# Mutating a minibinder against an aminoglycoside adenylyltransferase domain-containing protein

The surface this binder covers is built from helices and neighbouring loops, with aromatic and aliphatic side chains lying among acidic and basic ones. It belongs to an aminoglycoside adenylyltransferase domain-containing protein from Bacillaceae. The binder is a 72-residue miniprotein that meets it with three helices.

Target sequence: MLGPDITERPMNISSQHLTSYVLENMNSYWAGRINTLENSIENIKKLPTNEIEEEIEWTVLGLLRQFYTLKELSITSKAGAGEYGLLNLPEEWHDIINEALNIRKKTMDRVFNSDEHRVHEALNFSKYLIQYCNRIQHND

Starting binder: QEEEEEEEALQDAFEDFKRMLEKAASGGGLSPSRREAFRFFFDRLQRALDEAESNGEEVDPAELVAIFVIHI

All structures and binding outcomes here are computational predictions, and none comes from an experiment. Each variant adds one mutation to the running best, initially the starting binder, and the mutation is carried forward only if it improves predicted binding.

## D16Y

The D16Y variant shows greatly reduced predicted binding to the target. Binder Asp16, in helix 1, forms salt bridges with target Lys78 and Arg104. With tyrosine there, the binder cannot be placed reliably, so its new contacts are unknown. A bulky, neutral ring is probably a poor substitute for a carboxylate beside these positive charges.

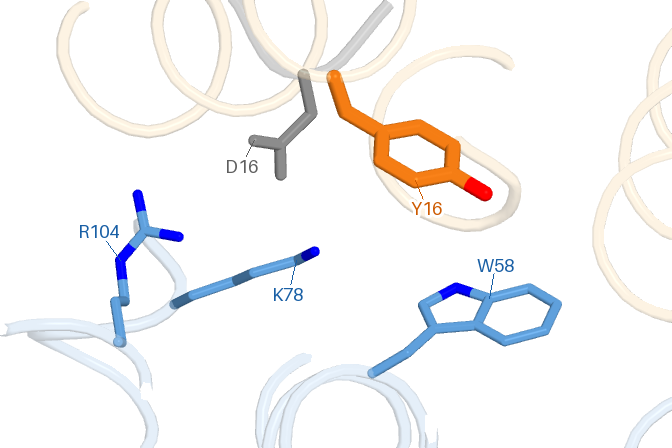
D16Y, with the old side chain in gray, the new one in orange, and target Trp58, Lys78 and Arg104 in blue. Here and below, any dashes link polar atoms that lie close in one sampled model; a bond that most other predictions lack is treated as absent in the text.

## A9F

For predicted binding, A9F is essentially inconsequential. Binder Ala9, in helix 1, rests against target Ile75 and Thr76. Phenylalanine keeps both contacts and reaches target Arg65, but the binder shifts, making some hydrogen bonds elsewhere and breaking others. These changes may cancel out, and alanine stays.

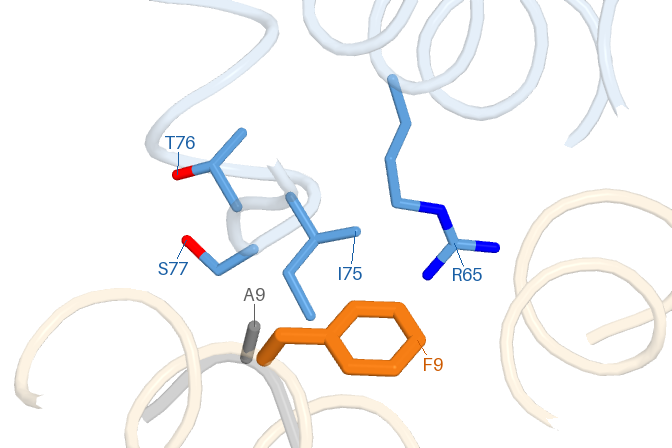
A9F with target Arg65, Ile75, Thr76 and Ser77.

## F40N

Within the binder, the F40N change decreases predicted affinity. Phe40, in helix 2, lies against target Ser28 and Tyr29. Asparagine still touches Tyr29 and adds a hydrogen bond to target Asn25, but it loses Ser28, and binder Ala37 no longer meets Tyr29. The new polar contact apparently cannot replace the packing of a broad aromatic ring.

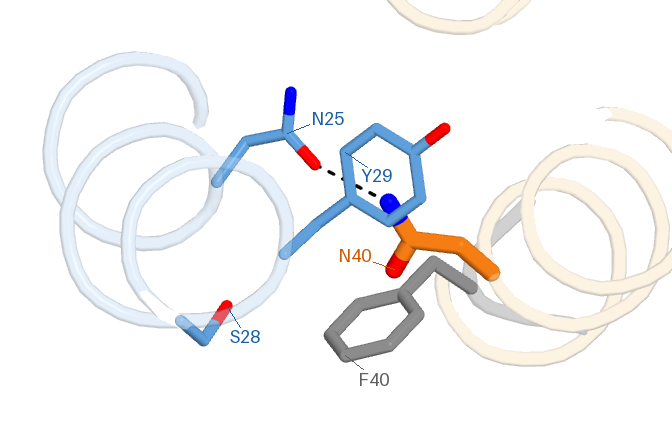
F40N with target Asn25, Ser28 and Tyr29.

## P61A

The modelled complex bearing P61A is likely about as tight as with the running best. Neither proline nor alanine at this helix 3 position makes a lasting contact with the target, which fits the neutral result. Proline is retained.

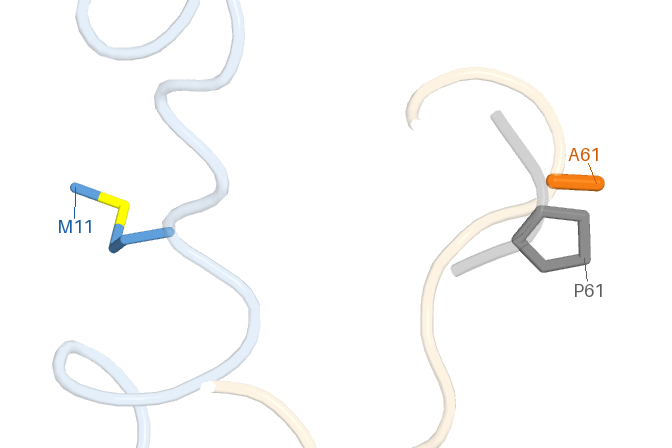
P61A with target Met11.

## R47V

Modelled with the target, the R47V variant is seemingly a far weaker binder. Binder Arg47, in helix 2, forms a salt bridge with target Glu24, whereas the short, uncharged valine finds no stable partner. The salt bridges from binder Lys23 to target Glu54 and from binder Arg34 to target Glu55 also disappear, so the cost may extend beyond the mutated site.

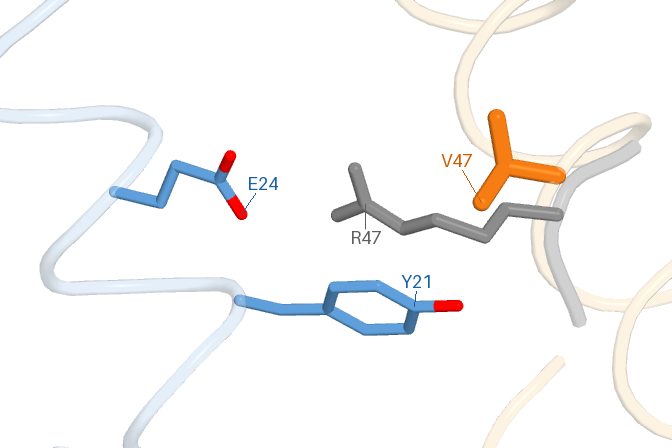
R47V with target Tyr21 and Glu24.

## E36V

E36V is predicted to leave the binder about equally potent at binding. Binder Glu36, in helix 2, leans on target Tyr29, and valine does the same. This contact seems to need some side-chain surface but no charge. Glutamate stays.

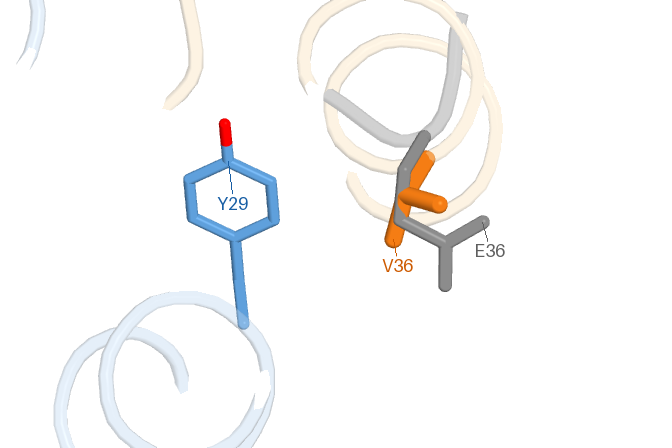
E36V with target Tyr29.

## E63V

The E63V variant shows reduced binding in the prediction. Binder Glu63, in helix 3, touches target Ile13 and Tyr21 and hydrogen-bonds to the latter. Valine holds none of these contacts, and binder Arg44 also loses its hydrogen bond to Tyr21. Glutamate probably suits the site because it combines reach with a polar tip.

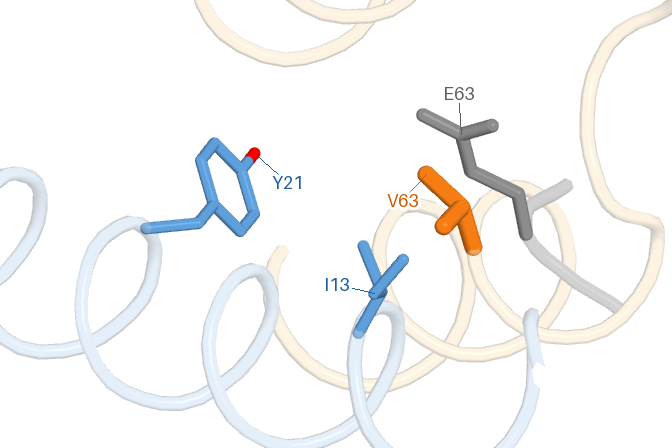
E63V with target Ile13 and Tyr21.

## D12W

For predicted binding, D12W is very harmful. Binder Asp12, in helix 1, sits against target Ser77, hydrogen-bonds to the backbone of target Lys78 and forms a salt bridge with target Arg104. Tryptophan yields no trustworthy arrangement of the complex. Lost charge and added bulk could both contribute, and this variant cannot separate them.

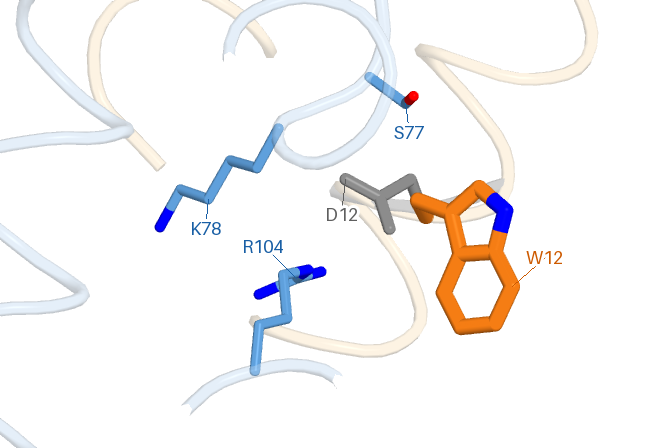
D12W with target Ser77, Lys78 and Arg104.

## R34M

The R34M change lowers the binder's computed affinity. Binder Arg34, in helix 2, hydrogen-bonds to the backbone of target Glu54, pairs with target Glu55 and lies against target Trp58. Methionine only rests on Glu54. Although binder Met20 now reaches Trp58, this apparently does not make up for arginine's charge and hydrogen bonding.

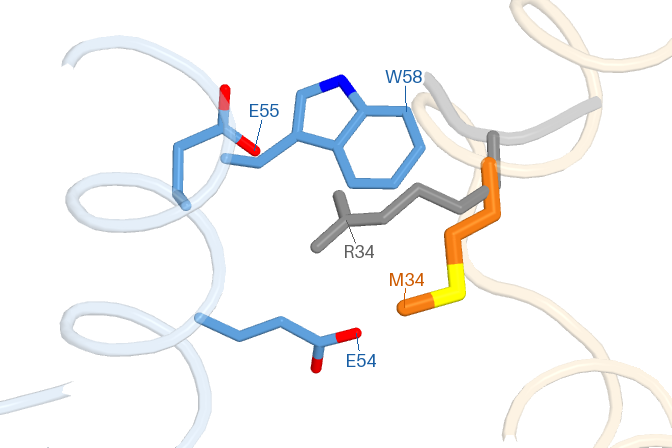
R34M with target Glu54, Glu55 and Trp58.

## R47Q

The modelled complex bearing R47Q is likely much looser than with the running best. Glutamine loses the salt bridge to target Glu24 and makes no persistent contact in its place, while binder Phe40, Arg44 and His71 also give up interactions. Since polar glutamine fares poorly just as valine does, the position probably depends on arginine's positive charge, its reach, or both.

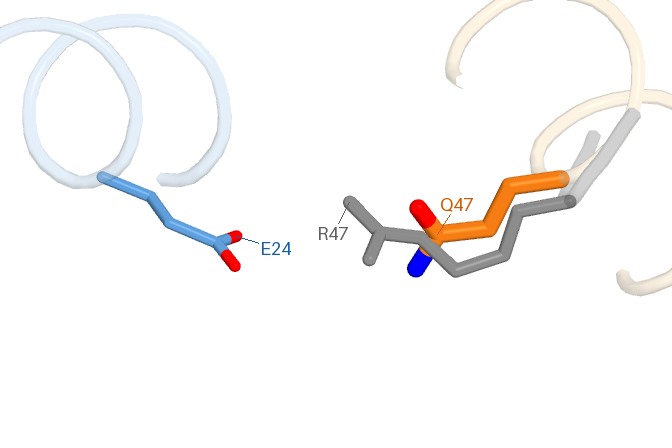
R47Q with target Glu24.

## I70Y

In the modelled complex, the I70Y variant appears to be a weaker binder. Binder Ile70, in helix 3, nestles against target Val22 and Gln66, and its backbone hydrogen-bonds to Gln66. Tyrosine loses that bond but extends to target Tyr21, Arg65 and Thr69, hydrogen-bonding to Thr69. Meanwhile, binder Ser33 and Arg34 lose contacts. Accommodating the larger ring may therefore disturb helix 2, despite the richer local packing.

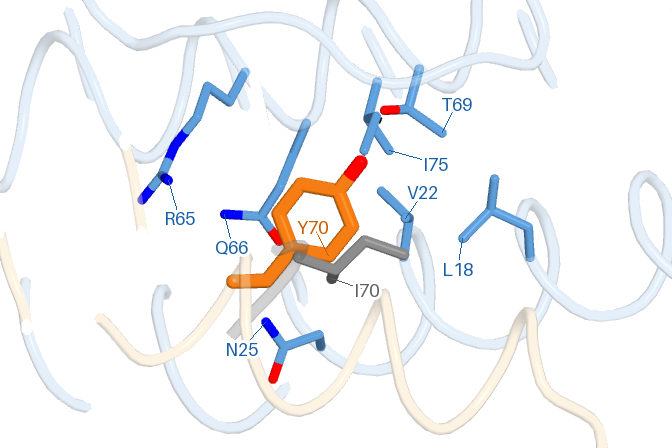
I70Y with target residues including Val22, Arg65, Gln66 and Thr69.

## D12N

D12N is predicted to render the binder far less potent at binding. Asparagine stays against target Ser77 but loses both the hydrogen bond to the target's Lys78 backbone and the salt bridge with its Arg104. Binder Arg44 and Glu63 also lose hydrogen bonds to target Tyr21. Because asparagine is nearly the size of aspartate, the result points to the charged carboxylate as the feature that matters.

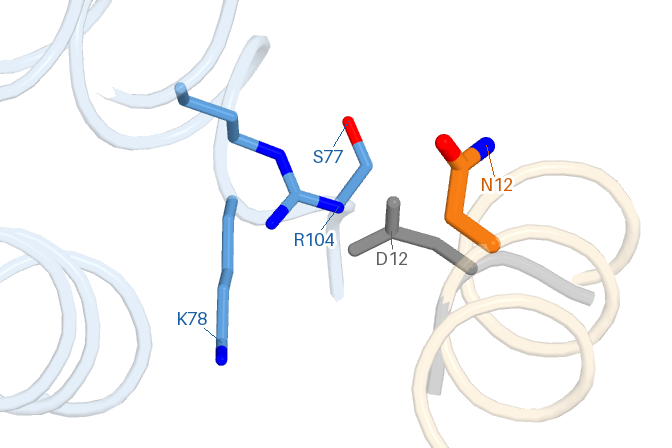
D12N with target Ser77, Lys78 and Arg104.

## S33D

The S33D variant shows improved predicted binding and becomes the running best. Binder Ser33, in helix 2, touches target Arg33 and hydrogen-bonds to target Glu55 and, through its backbone, to target Tyr29. Aspartate forms a salt bridge with Arg33 and hydrogen bonds with target Tyr29 and Trp58, while binder Met20 settles against Trp58.

There are possible costs: the aspartate lies near the equally negative Glu55, and binder Arg34 comes close to target Arg33. The new interactions seem to outweigh these repulsions.

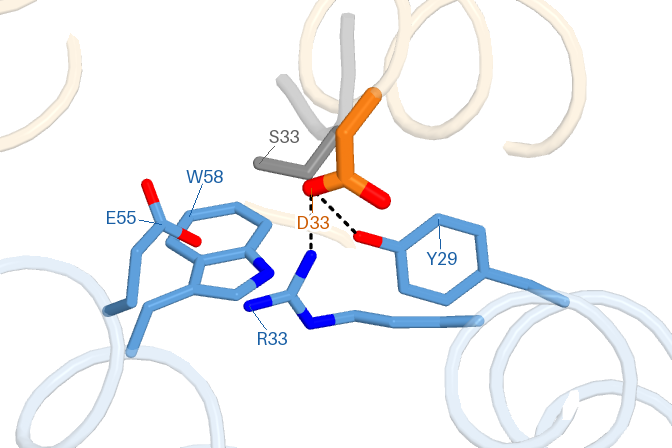
S33D with target Tyr29, Arg33, Glu55 and Trp58.

## I72V

Added to the S33D design, I72V is harmful to predicted binding. The binder's terminal residue, Ile72, hydrogen-bonds through its backbone to target Arg65, and with valine the bond moves to target Lys78. Elsewhere, binder Met20 leaves target Trp58, and binder Asp33 keeps only a backbone bond to target Tyr29. The contacts do not explain why so small a change spreads so far.

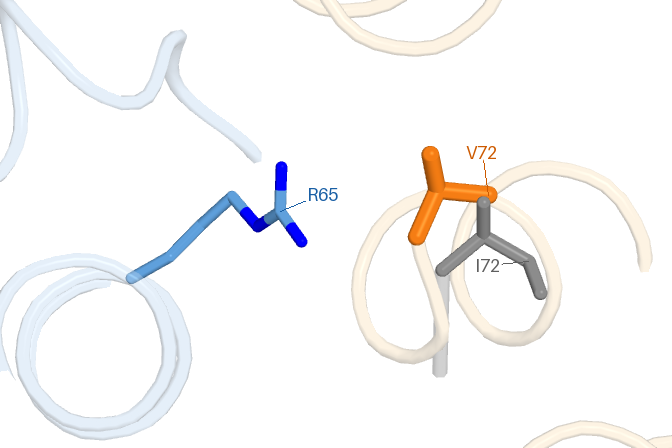
I72V with target Arg65.

## E5R

Within the binder, the E5R change increases predicted affinity, and it joins S33D in the running best. In the S33D design, binder Glu5 in helix 1 only grazes target Tyr68. Arginine hydrogen-bonds to Tyr68 and lies along both it and target Thr76, while binder Ile70 gains contact with target Thr69. The longer side chain probably helps by supplying packing surface and a hydrogen-bond donor together.

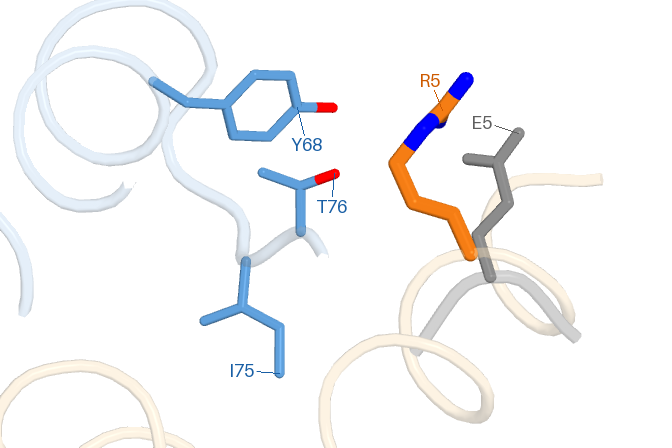
E5R with target Tyr68, Ile75 and Thr76.

## R34E

The modelled complex bearing R34E is likely looser than with the running best. Glutamate stays against target Trp58 and removes the positive charge near target Arg33, but it forfeits the salt bridge with target Glu55. Binder Lys23 also parts from target Glu54. Both methionine and glutamate lose the Glu55 pairing, which suggests that it is an important part of arginine's contribution.

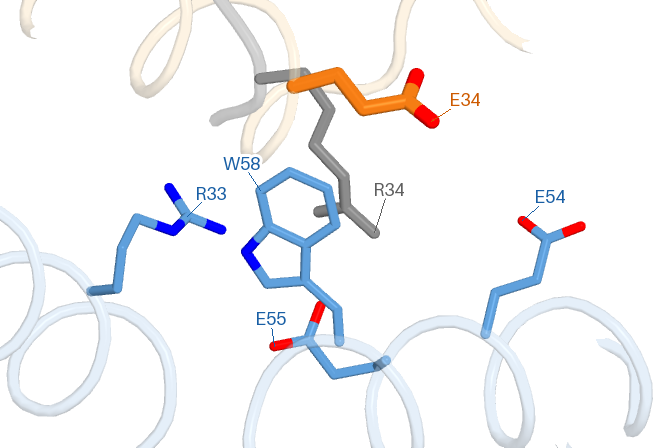
R34E with target Arg33, Glu54, Glu55 and Trp58.

## E6R

Modelled with the target, the E6R variant seems about as strong a binder as the running best. Binder Glu6, in helix 1, hydrogen-bonds to target Ser74 and touches target Ile75. Arginine keeps Ile75 and exchanges the hydrogen bond for contact with target Met11. The trade appears roughly even, and glutamate stays.

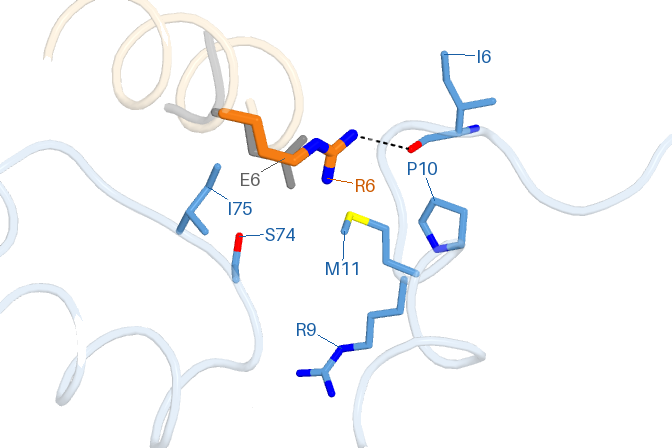
E6R with target residues including Met11, Ser74 and Ile75.

## D12V

D12V is predicted to make the binder much less potent at binding. Valine keeps none of aspartate's contacts with target Ser77, Lys78 and Arg104, and the binder docks differently. Tryptophan, asparagine and valine differ widely in size and polarity, so their shared lack of a carboxylate is the simplest explanation.

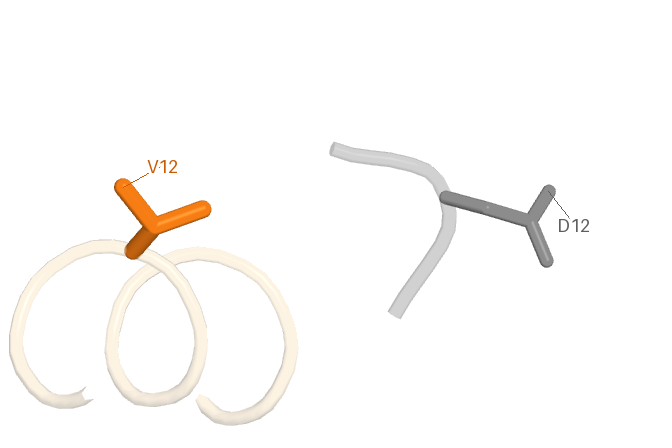
D12V, with the old binder superimposed on the new pose.

## The best design: E5R and S33D

The best design overall carries E5R and S33D. Its predicted binding is far better than that of the starting binder, and its interface is modelled with confidence.

Final binder: QEEEREEEALQDAFEDFKRMLEKAASGGGLSPDRREAFRFFFDRLQRALDEAESNGEEVDPAELVAIFVIHI

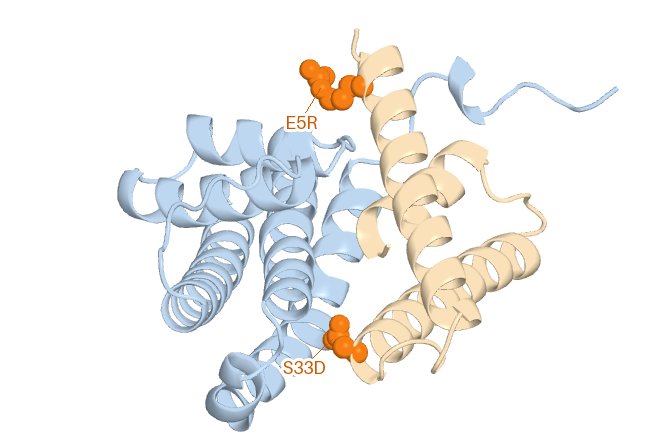
The whole final complex, with the target in pale blue, the binder in pale orange and the E5R and S33D side chains as orange spheres.

## What this target wants from a binder

The predictions favor charges matched to each local patch. On binder helix 1, Asp12 and Asp16 face target Lys78 and Arg104. On helix 2, Arg47 pairs with target Glu24, Arg34 with target Glu55, and Asp33 with target Arg33. Replacing binder Asp12, Asp16 or Arg47 brings the largest predicted losses, even when the substitute is a polar amide, as tried at positions 12 and 47.

Around these pairs, the models favor a long hydrogen-bond donor at binder position 5 for target Tyr68, an aromatic ring at 40 for target Ser28 and Tyr29, and glutamate at 63 for target Tyr21. Isoleucine is preferred over tyrosine at 70 and over valine at 72. Binder positions 6, 9, 36 and 61 each tolerate the one substitution tried, without clear gain.

The predictions argue against neutralizing or reversing the paired charges, and against assuming that a larger side chain or an extra hydrogen bond must help, since a local gain can come with losses elsewhere in the interface.